Tuning a helical minibinder against an AMP-binding enzyme

The target was an AMP-binding enzyme from an unclassified Caballeronia, and the sequence used may represent just one of its domains. All structures and effects described here are model-based predictions, and none was measured in an experiment.

Target: YDDHMFFLYGRSDDTLKIAGKRVGPTEIEDVVVSLQAVAEAAAVGIADPQKGHRLVVFVVFDEMSTEAQSDDYLSEQIKRIVRRKVGRAFAPSEVHVVGELPKTRSGKVMRRLIKRAYERQPLGDIASLENPSALCAIRALSRTD

Starting design: PISIRELYEIVKRIYKIAKYPYRRLRRMRFNGNFSEGERREYDFYNYLRWYLRRLLRRLRRLL

A model of the two together, with the target as the first chain:
């Protein structure tokens, strides 16, 4: 019901489809950002040979956090909180800590560019991208073995 | 004249203060009761926090 309310309230272009189930990326991101160590989060669906799409979350560490956490520890916290608050089907398959997320001049996260860069696909229109270096970091994470 | 460290500490304080309205507006967005004015205010604080993080990183490299 709540997911249906979010889709009716906003555009559905950003809807993620994971294991045949639908979720708004902001629902996942808001749960992740509730962790004090997380400054920002972006949730994207990445092509997966077995399941069609898998959920991948990119996070920016809050530099003003008083204690450093290992990326592995934070990653496991994120997987647990999403599983508990959003659902077992939406537990992220991967969590990546990055220095910044790709954004427009107004600071809006460009999830489409994250997905394309991580999948090593052509980026398309980047006219509104303020920080190209953010995509370089994401592309480097996507290792093609 | 303000030293780089003094400027860093001032910006750091502003960044920490901006977390308050940002978190309040995020909870309102999650609950689905988000007016257009509140959406603009959220976008402002989201941008401000992003800008301040970039500034803090630059200042830290200058020491």
């Amino acid at each position: 019901y709540d997911d249906h309310m979010f889709f009716l309230y906003g555009r559905s272009d950003d809807t993620l489809k994971i294991a045949g189930k639908r979720v708004g990326p902001t629902e996942i991101e808001d749960v992740v950002v509730s962790l004090q160590a997380v400054a920002e989060a972006a949730a994207v669906g990445i092509a997966d040979p077995q399941k069609g799409h898998r959920l991948v979350v990119f996070v920016v560490f809050d530099e003003m956090s008083t204690e450093a956490q290992s990326d592995d520890y934070l990653s496991e916290q994120i997987k647990r909180i999403v599983r508990r608050k959003v659902g077992r089907a939406f537990a992220p398959s991967e969590v990546h800590v990055v220095g910044e997320l790709p954004k427009t001049r107004s600071g809006k996260v460009m999830r489409r560019l994250i997905k394309r860069a991580y999948e090593r696909q052509p980026l398309g229109d980047i006219a509104s991208l303020e920080n190209p270096s953010a995509l370089c970091a994401i592309r480097a994470l996507s290792r093609t073995d | 004249p303000i030293s780089i460290r003094e400027l860093y500490e001032i910006v750091k304080r502003i960044y920490k203060i901006a977390k308050y309205p940002y978190r309040r507006l995020r909870r309102m967005r999650f609950n689905g009761n988000f007016s257009e004015g509140e959406r603009r205010e959220y976008d402002f604080y989201n941008y401000l926090r992003w800008y301040l993080r970039r500034l803090l990183r630059r200042l830290r490299r200058l020491l």

The binder, 63 residues long and rich in arginine, met the target with two helices. On helix 1, K12 and Y15 rested against the target's loop residue M64, while Y15 formed a hydrogen bond and K19 a salt bridge with nearby D62. Further along, the binder's R26 lay against D30 and V33 of a target helix and paired its charge with D30.

Helix 2 reached another target loop, where the binder's N46 hydrogen-bonded to the backbone of G107, Y47 leaned on S106, and W50 lay against K103, G107 and the more distant E130 in the sequence. The binder's R49, R53 and R57 formed salt bridges with the target's D62, E40 and E63, respectively, and its L56 touched the target's M64. Each variant was made from the best design so far, called the incumbent, and judged against it.

Variant 1. K16V was predicted to boost binding. The lysine on helix 1 had only grazed the target's M64, and valine likewise just brushed M64 and S65. Elsewhere, the binder's F30 came to rest on the target's D30. Shedding a flexible, charged side chain beside a methionine may have helped, although such light contacts explain little. This variant became the incumbent.

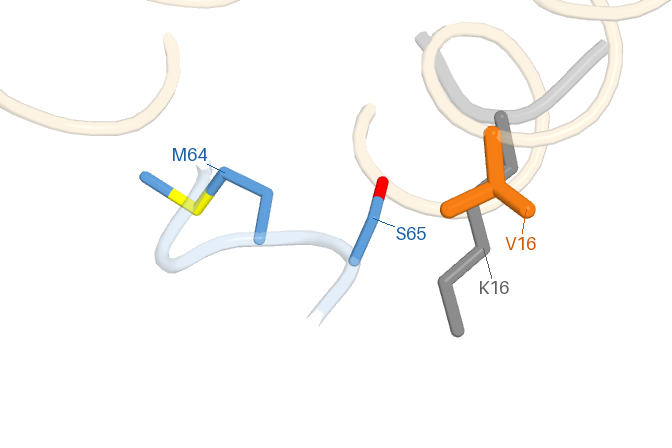
K16V near the target's M64 and S65, with the old side chain in gray, the new one in orange and target residues in blue. The close-ups each come from a single predicted structure, whose polar contacts are dashed; the text goes by what most predictions agree on, which may be fewer bonds.

Variant 2. V16L left predicted binding essentially unchanged. The longer leucine lay properly against the target's M64 and S65, which valine had merely skimmed. Fuller contact brought no evident reward at this position, and V16 stayed.

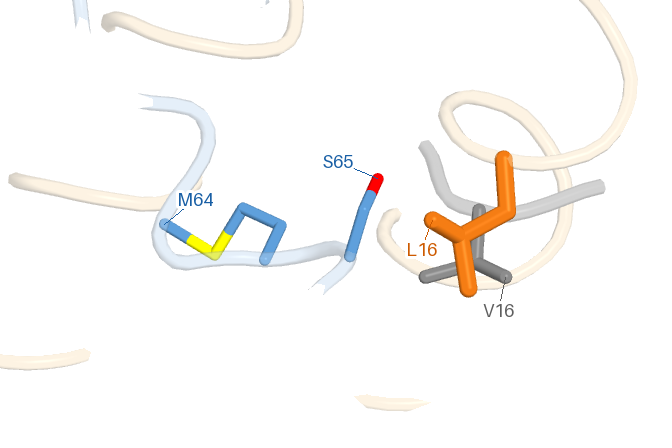
V16L beside the target's M64 and S65.

Variant 3. R26F was predicted to diminish binding sharply. In the incumbent, this helix 1 arginine lay against the target's V33, but with phenylalanine the binder could not be placed reliably. A ring might suit valine, yet it offers no hydrogen bond to the neighboring acidic D30 of the target, which may have been the trouble. R26 was retained.

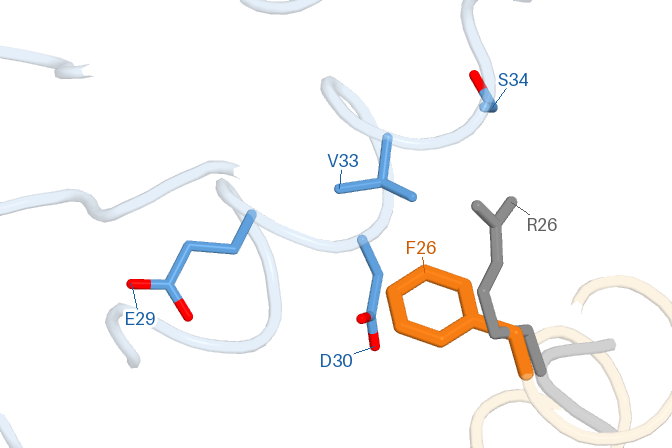
R26F laid onto the earlier design's pose, with the target's E29, D30, V33 and S34.

Variant 4. R49M gave a poorer predicted binder. The helix 2 arginine had formed a salt bridge with the target's D62, whereas methionine found no lasting partner. The binder's L56 also lost touch with the target's M64, while its R23 gained hydrogen bonds to the backbone of the target's Q36 and V38. Those gains apparently did not offset the losses in this pose, and the change was dropped.

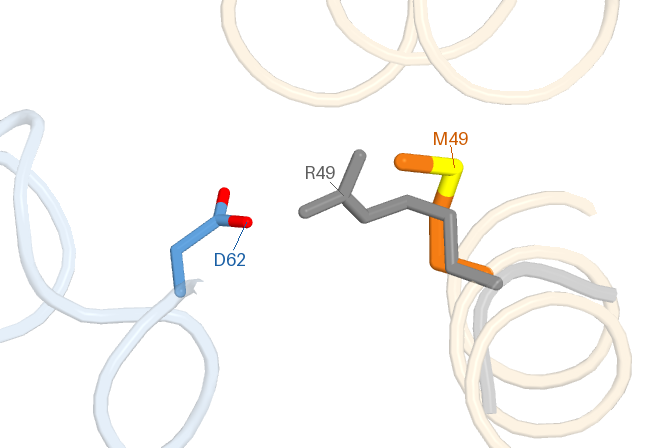
R49M and the target's D62.

Variant 5. With R23D, F30S and Y47D together, the modelled interface deteriorated badly. The binder's R23 had hydrogen-bonded to the backbone of the target's S34, while F30 and Y47 had rested on the target's D30 and S106. No dependable pose emerged afterwards. Removing two aromatic surfaces and adding acids against a largely acidic site could each have hurt, but their effects could not be separated. None was kept.

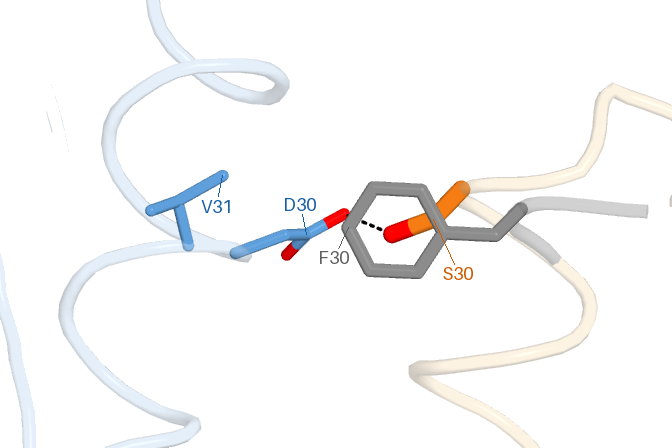
F30S, one of this variant's changes, with the target's D30 and V31.

Variant 6. The combination of L7E, K12R and R49S was predicted to be very harmful. The binder's L7 had made no persistent target contact, K12 had grazed the target's M64, and R49 had paired with the target's D62. The variant's placement was too uncertain to show new contacts. Losing the salt bridge may have mattered, as may putting a charge where leucine could have supported the binder's fold. The incumbent stood.

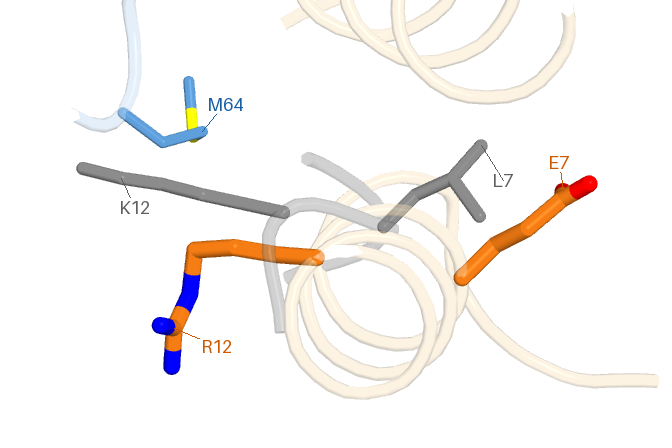
K12R and L7E, shown with the target's M64.

Variant 7. Y22L, R23K and R26H jointly made a better predicted binder. Y22 had lain on the target's V33 and R23 had bonded to the backbone of its S34, and neither replacement held a steady contact. H26 kept the arginine's contact with V33, while also lying against the target's D30 and hydrogen-bonding to it. The pose shifted, and the binder's F30 left that aspartate. A compact ring with polar nitrogens plausibly suited this half-acidic, half-hydrophobic patch, but the variant could not assign credit to any one change. All three passed into the new incumbent.

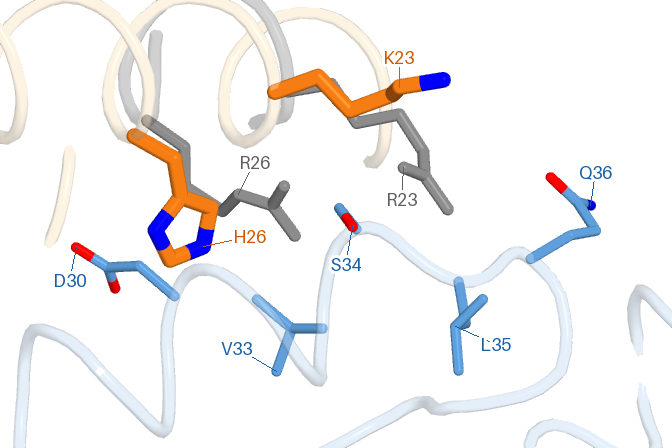
R26H and R23K beside the target's D30, V33, S34, L35 and Q36.

Variant 8. Predicted binding was greatly reduced by Y8F, R49K and R53Q. The binder's Y8 had only brushed the target's M64, and R49 had paired with its D62. R53 had lain across the target's strand residues A39 and E40, forming a salt bridge with E40 despite the like charge of the target's K103 nearby. The model found no convincing placement for this variant. Glutamine cannot supply that charge pairing, which is one possible cause among the three changes. All were discarded.

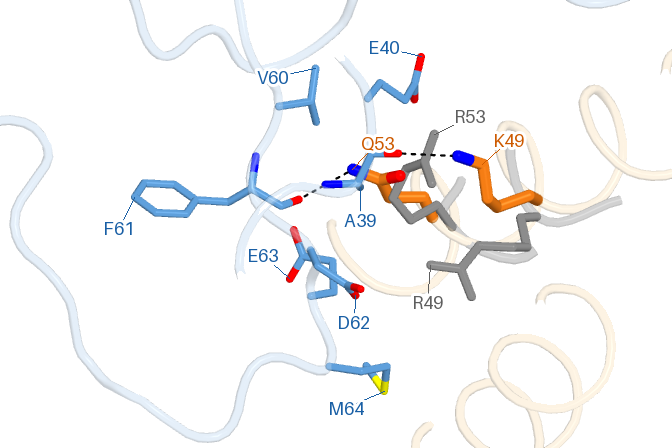
R53Q and R49K with the target's A39, E40 and V60 through M64.

Variant 9. F34Y, L56A and R57Y were together predicted to diminish binding severely. The binder's loop position 34 made no steady target contact with either ring, and A56 still touched the target's M64, as leucine had. R57 had formed a salt bridge with the target's E63 and a hydrogen bond to the backbone of its G99. Tyrosine instead hydrogen-bonded to E63 and lay against E63 and M64, while the binder's K19 gained a bond to the backbone of the target's V33. These new contacts may have been poor substitutes for a charged anchor, though R57Y was not tested alone. The incumbent remained.

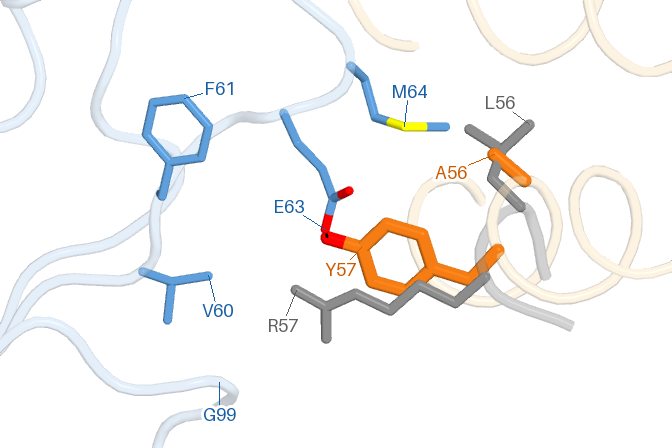
R57Y and L56A near the target's V60, F61, E63, M64 and G99.

Variant 10. With R49E, the modelled interface improved. The salt bridge to the target's D62 disappeared, and glutamate only brushed the target's A39. The pose shifted, however, so that the binder's K19 lay against D62 and its K23 hydrogen-bonded to the backbone of the target's V33 and L35. Methionine had lost the same bridge in an earlier incumbent and fared worse, so simply removing arginine was an unlikely explanation. The negative charge may have favored the new seating or eased repulsion among the binder's many basic residues. This variant became the incumbent.

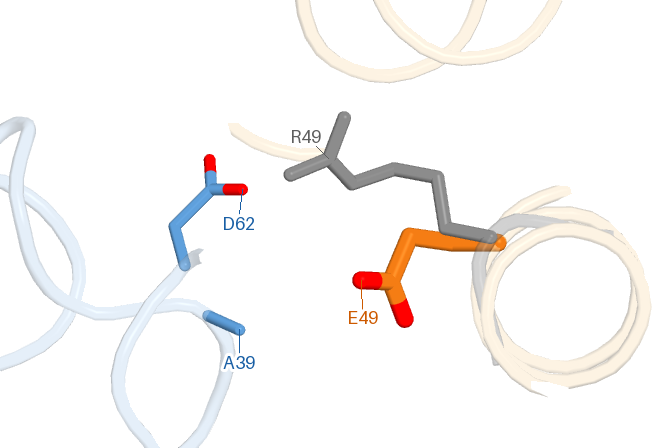
R49E with the target's A39 and D62.

Variant 11. H26R, a return to the starting residue, produced a far poorer predicted binder. Arginine still lay against the target's D30 and V33 and replaced histidine's hydrogen bond to D30 with a salt bridge. Yet the binder's K19 no longer rested on the target's D62, and K23 lost its bonds to the backbone of the target's V33 and L35. The longer side chain probably disturbed the seating of helix 1. This single change showed that the incumbent's predicted binding depended on H26, which stayed.

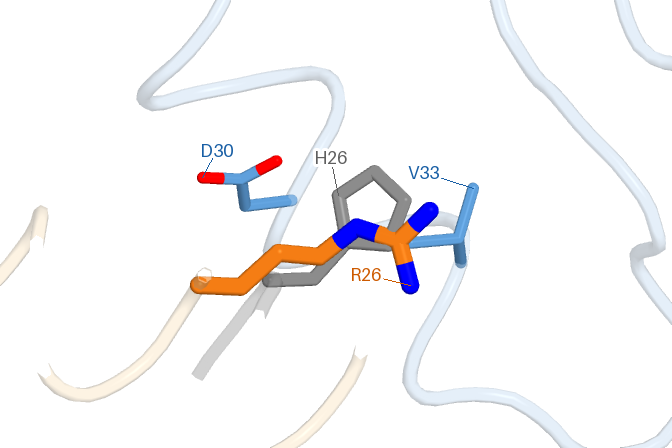
H26R against the target's D30 and V33.

Variant 12. R29E, D43N and Y47F in combination caused the modelled interface to deteriorate markedly. The binder's R29 had lain against the target's T26 and D30, with a salt bridge to D30. D43 had grazed the target's K108, and Y47 had leaned on its S106. No trustworthy pose remained. Placing glutamate opposite an aspartate was a plausible cause, although the other changes could have contributed. The set was rejected.

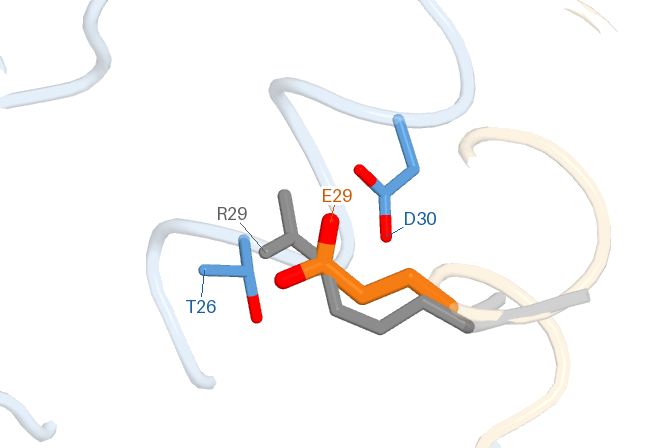
R29E laid onto the earlier design's pose, with the target's T26 and D30.

Variant 13. N46R was predicted to be highly harmful. The helix 2 asparagine had hydrogen-bonded to the backbone of the target's G107, and with arginine the binder's position became uncertain. A short amide suits a close approach to a glycine backbone, whereas a long cation may have crowded the loop or been repelled by the target's K108. N46 was kept.

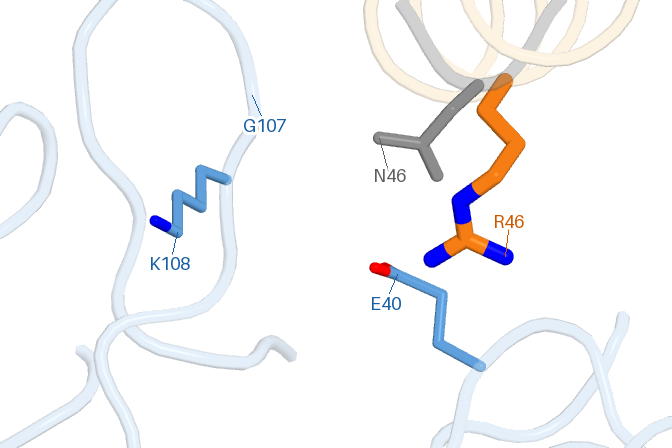
N46R among the target's E40, G107 and K108.

Variant 14. K12R alone left predicted binding about the same. Arginine rested on the target's M64 just as lysine had, presumably because both offer a long aliphatic stem, though the binder's K19 no longer lay against the target's D62. This suggested that the other changes had driven the loss in variant 6, albeit in a different background. The incumbent kept K12.

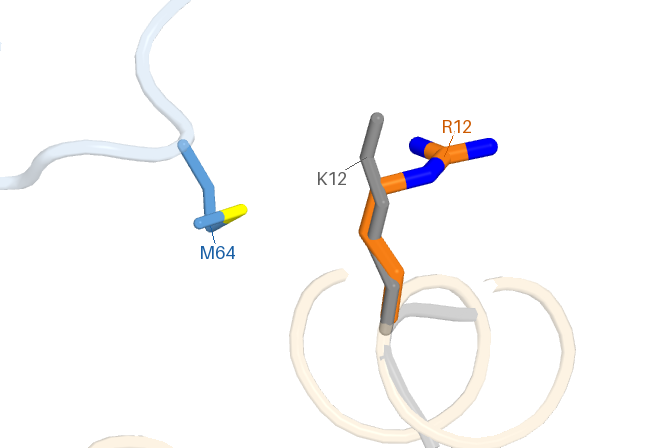
K12R beside the target's M64.

Variant 15. Y47L was predicted to be harmless but no real help. Leucine took over tyrosine's contact with the target's S106, and the binder's K19 again stopped resting on the target's D62. Neither the ring nor its hydroxyl seemed essential here, but Y47 stayed.

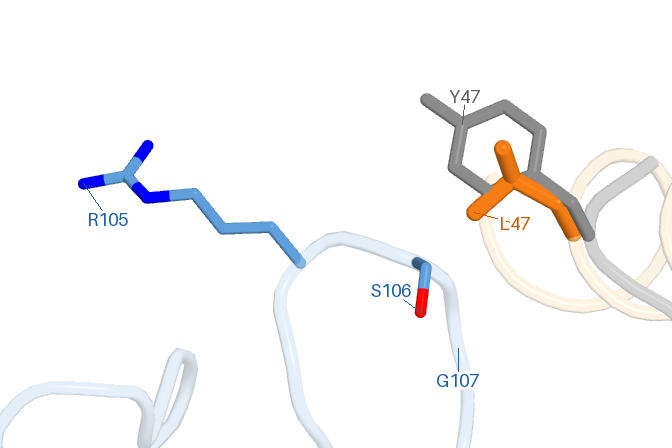
Y47L next to the target's R105, S106 and G107.

Variant 16. After E41A, predicted binding was practically unchanged. Neither glutamate nor alanine at this helix 2 position made a lasting target contact, consistent with a site outside the interface. The change was not adopted.

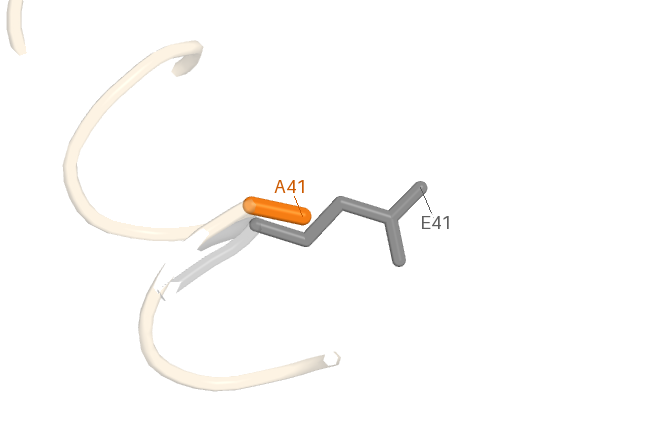
E41A, with no target residue close enough to be drawn.

The best design overall was variant 10, carrying K16V, Y22L, R23K, R26H and R49E. It was a far better predicted binder than the starting design, and its interface was modelled with confidence.

Final design: PISIRELYEIVKRIYVIAKYPLKRLHRMRFNGNFSEGERREYDFYNYLEWYLRRLLRRLRRLL

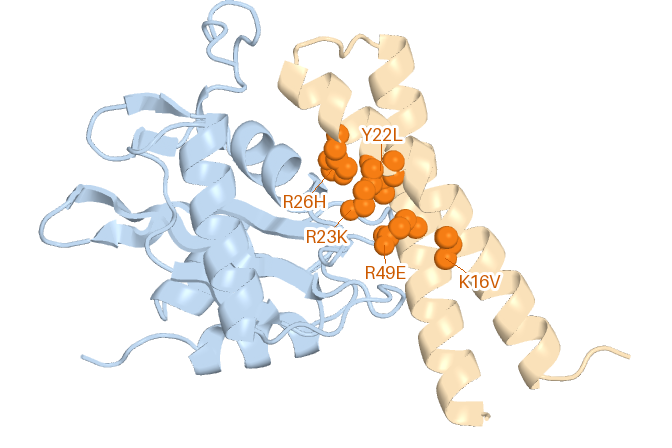
The whole final complex, with the target in pale blue, the binder in pale orange and side chains that differ from the start as orange spheres.

Along the target's helix, the predictions favored a compact, hydrogen-bonding histidine at binder position 26, against D30 and V33. In the final pose it was flanked by R29, paired with the target's D30, by F30, lying on the target's E27, V31 and K85, and by K23, bonded to the backbone of the target's V33, L35 and V38. At the target's loop from D62 to M64, the favored design offered Y15 and K19 to the aspartate, and K12, Y15 and L56 to the methionine. Valine or leucine served at binder position 16, and lysine or arginine at 12.

On helix 2, the predictions favored the small polar N46 at the target's G107, with W50 covering the same loop and tyrosine or leucine at 47. The binder's R53 and R57 supplied positive charges for the target's E40 and E63, though these arginines and R29 were altered only in combinations, and W50 was never varied. Position 49 did best as glutamate, even at the cost of a salt bridge. The predictions argued against phenylalanine at 26, arginine there once the pose had shifted, arginine at 46 and methionine at 49. More tentatively, they discouraged removing the basic residues that faced the target's D30, E40 and E63 from binder positions 29, 53 and 57.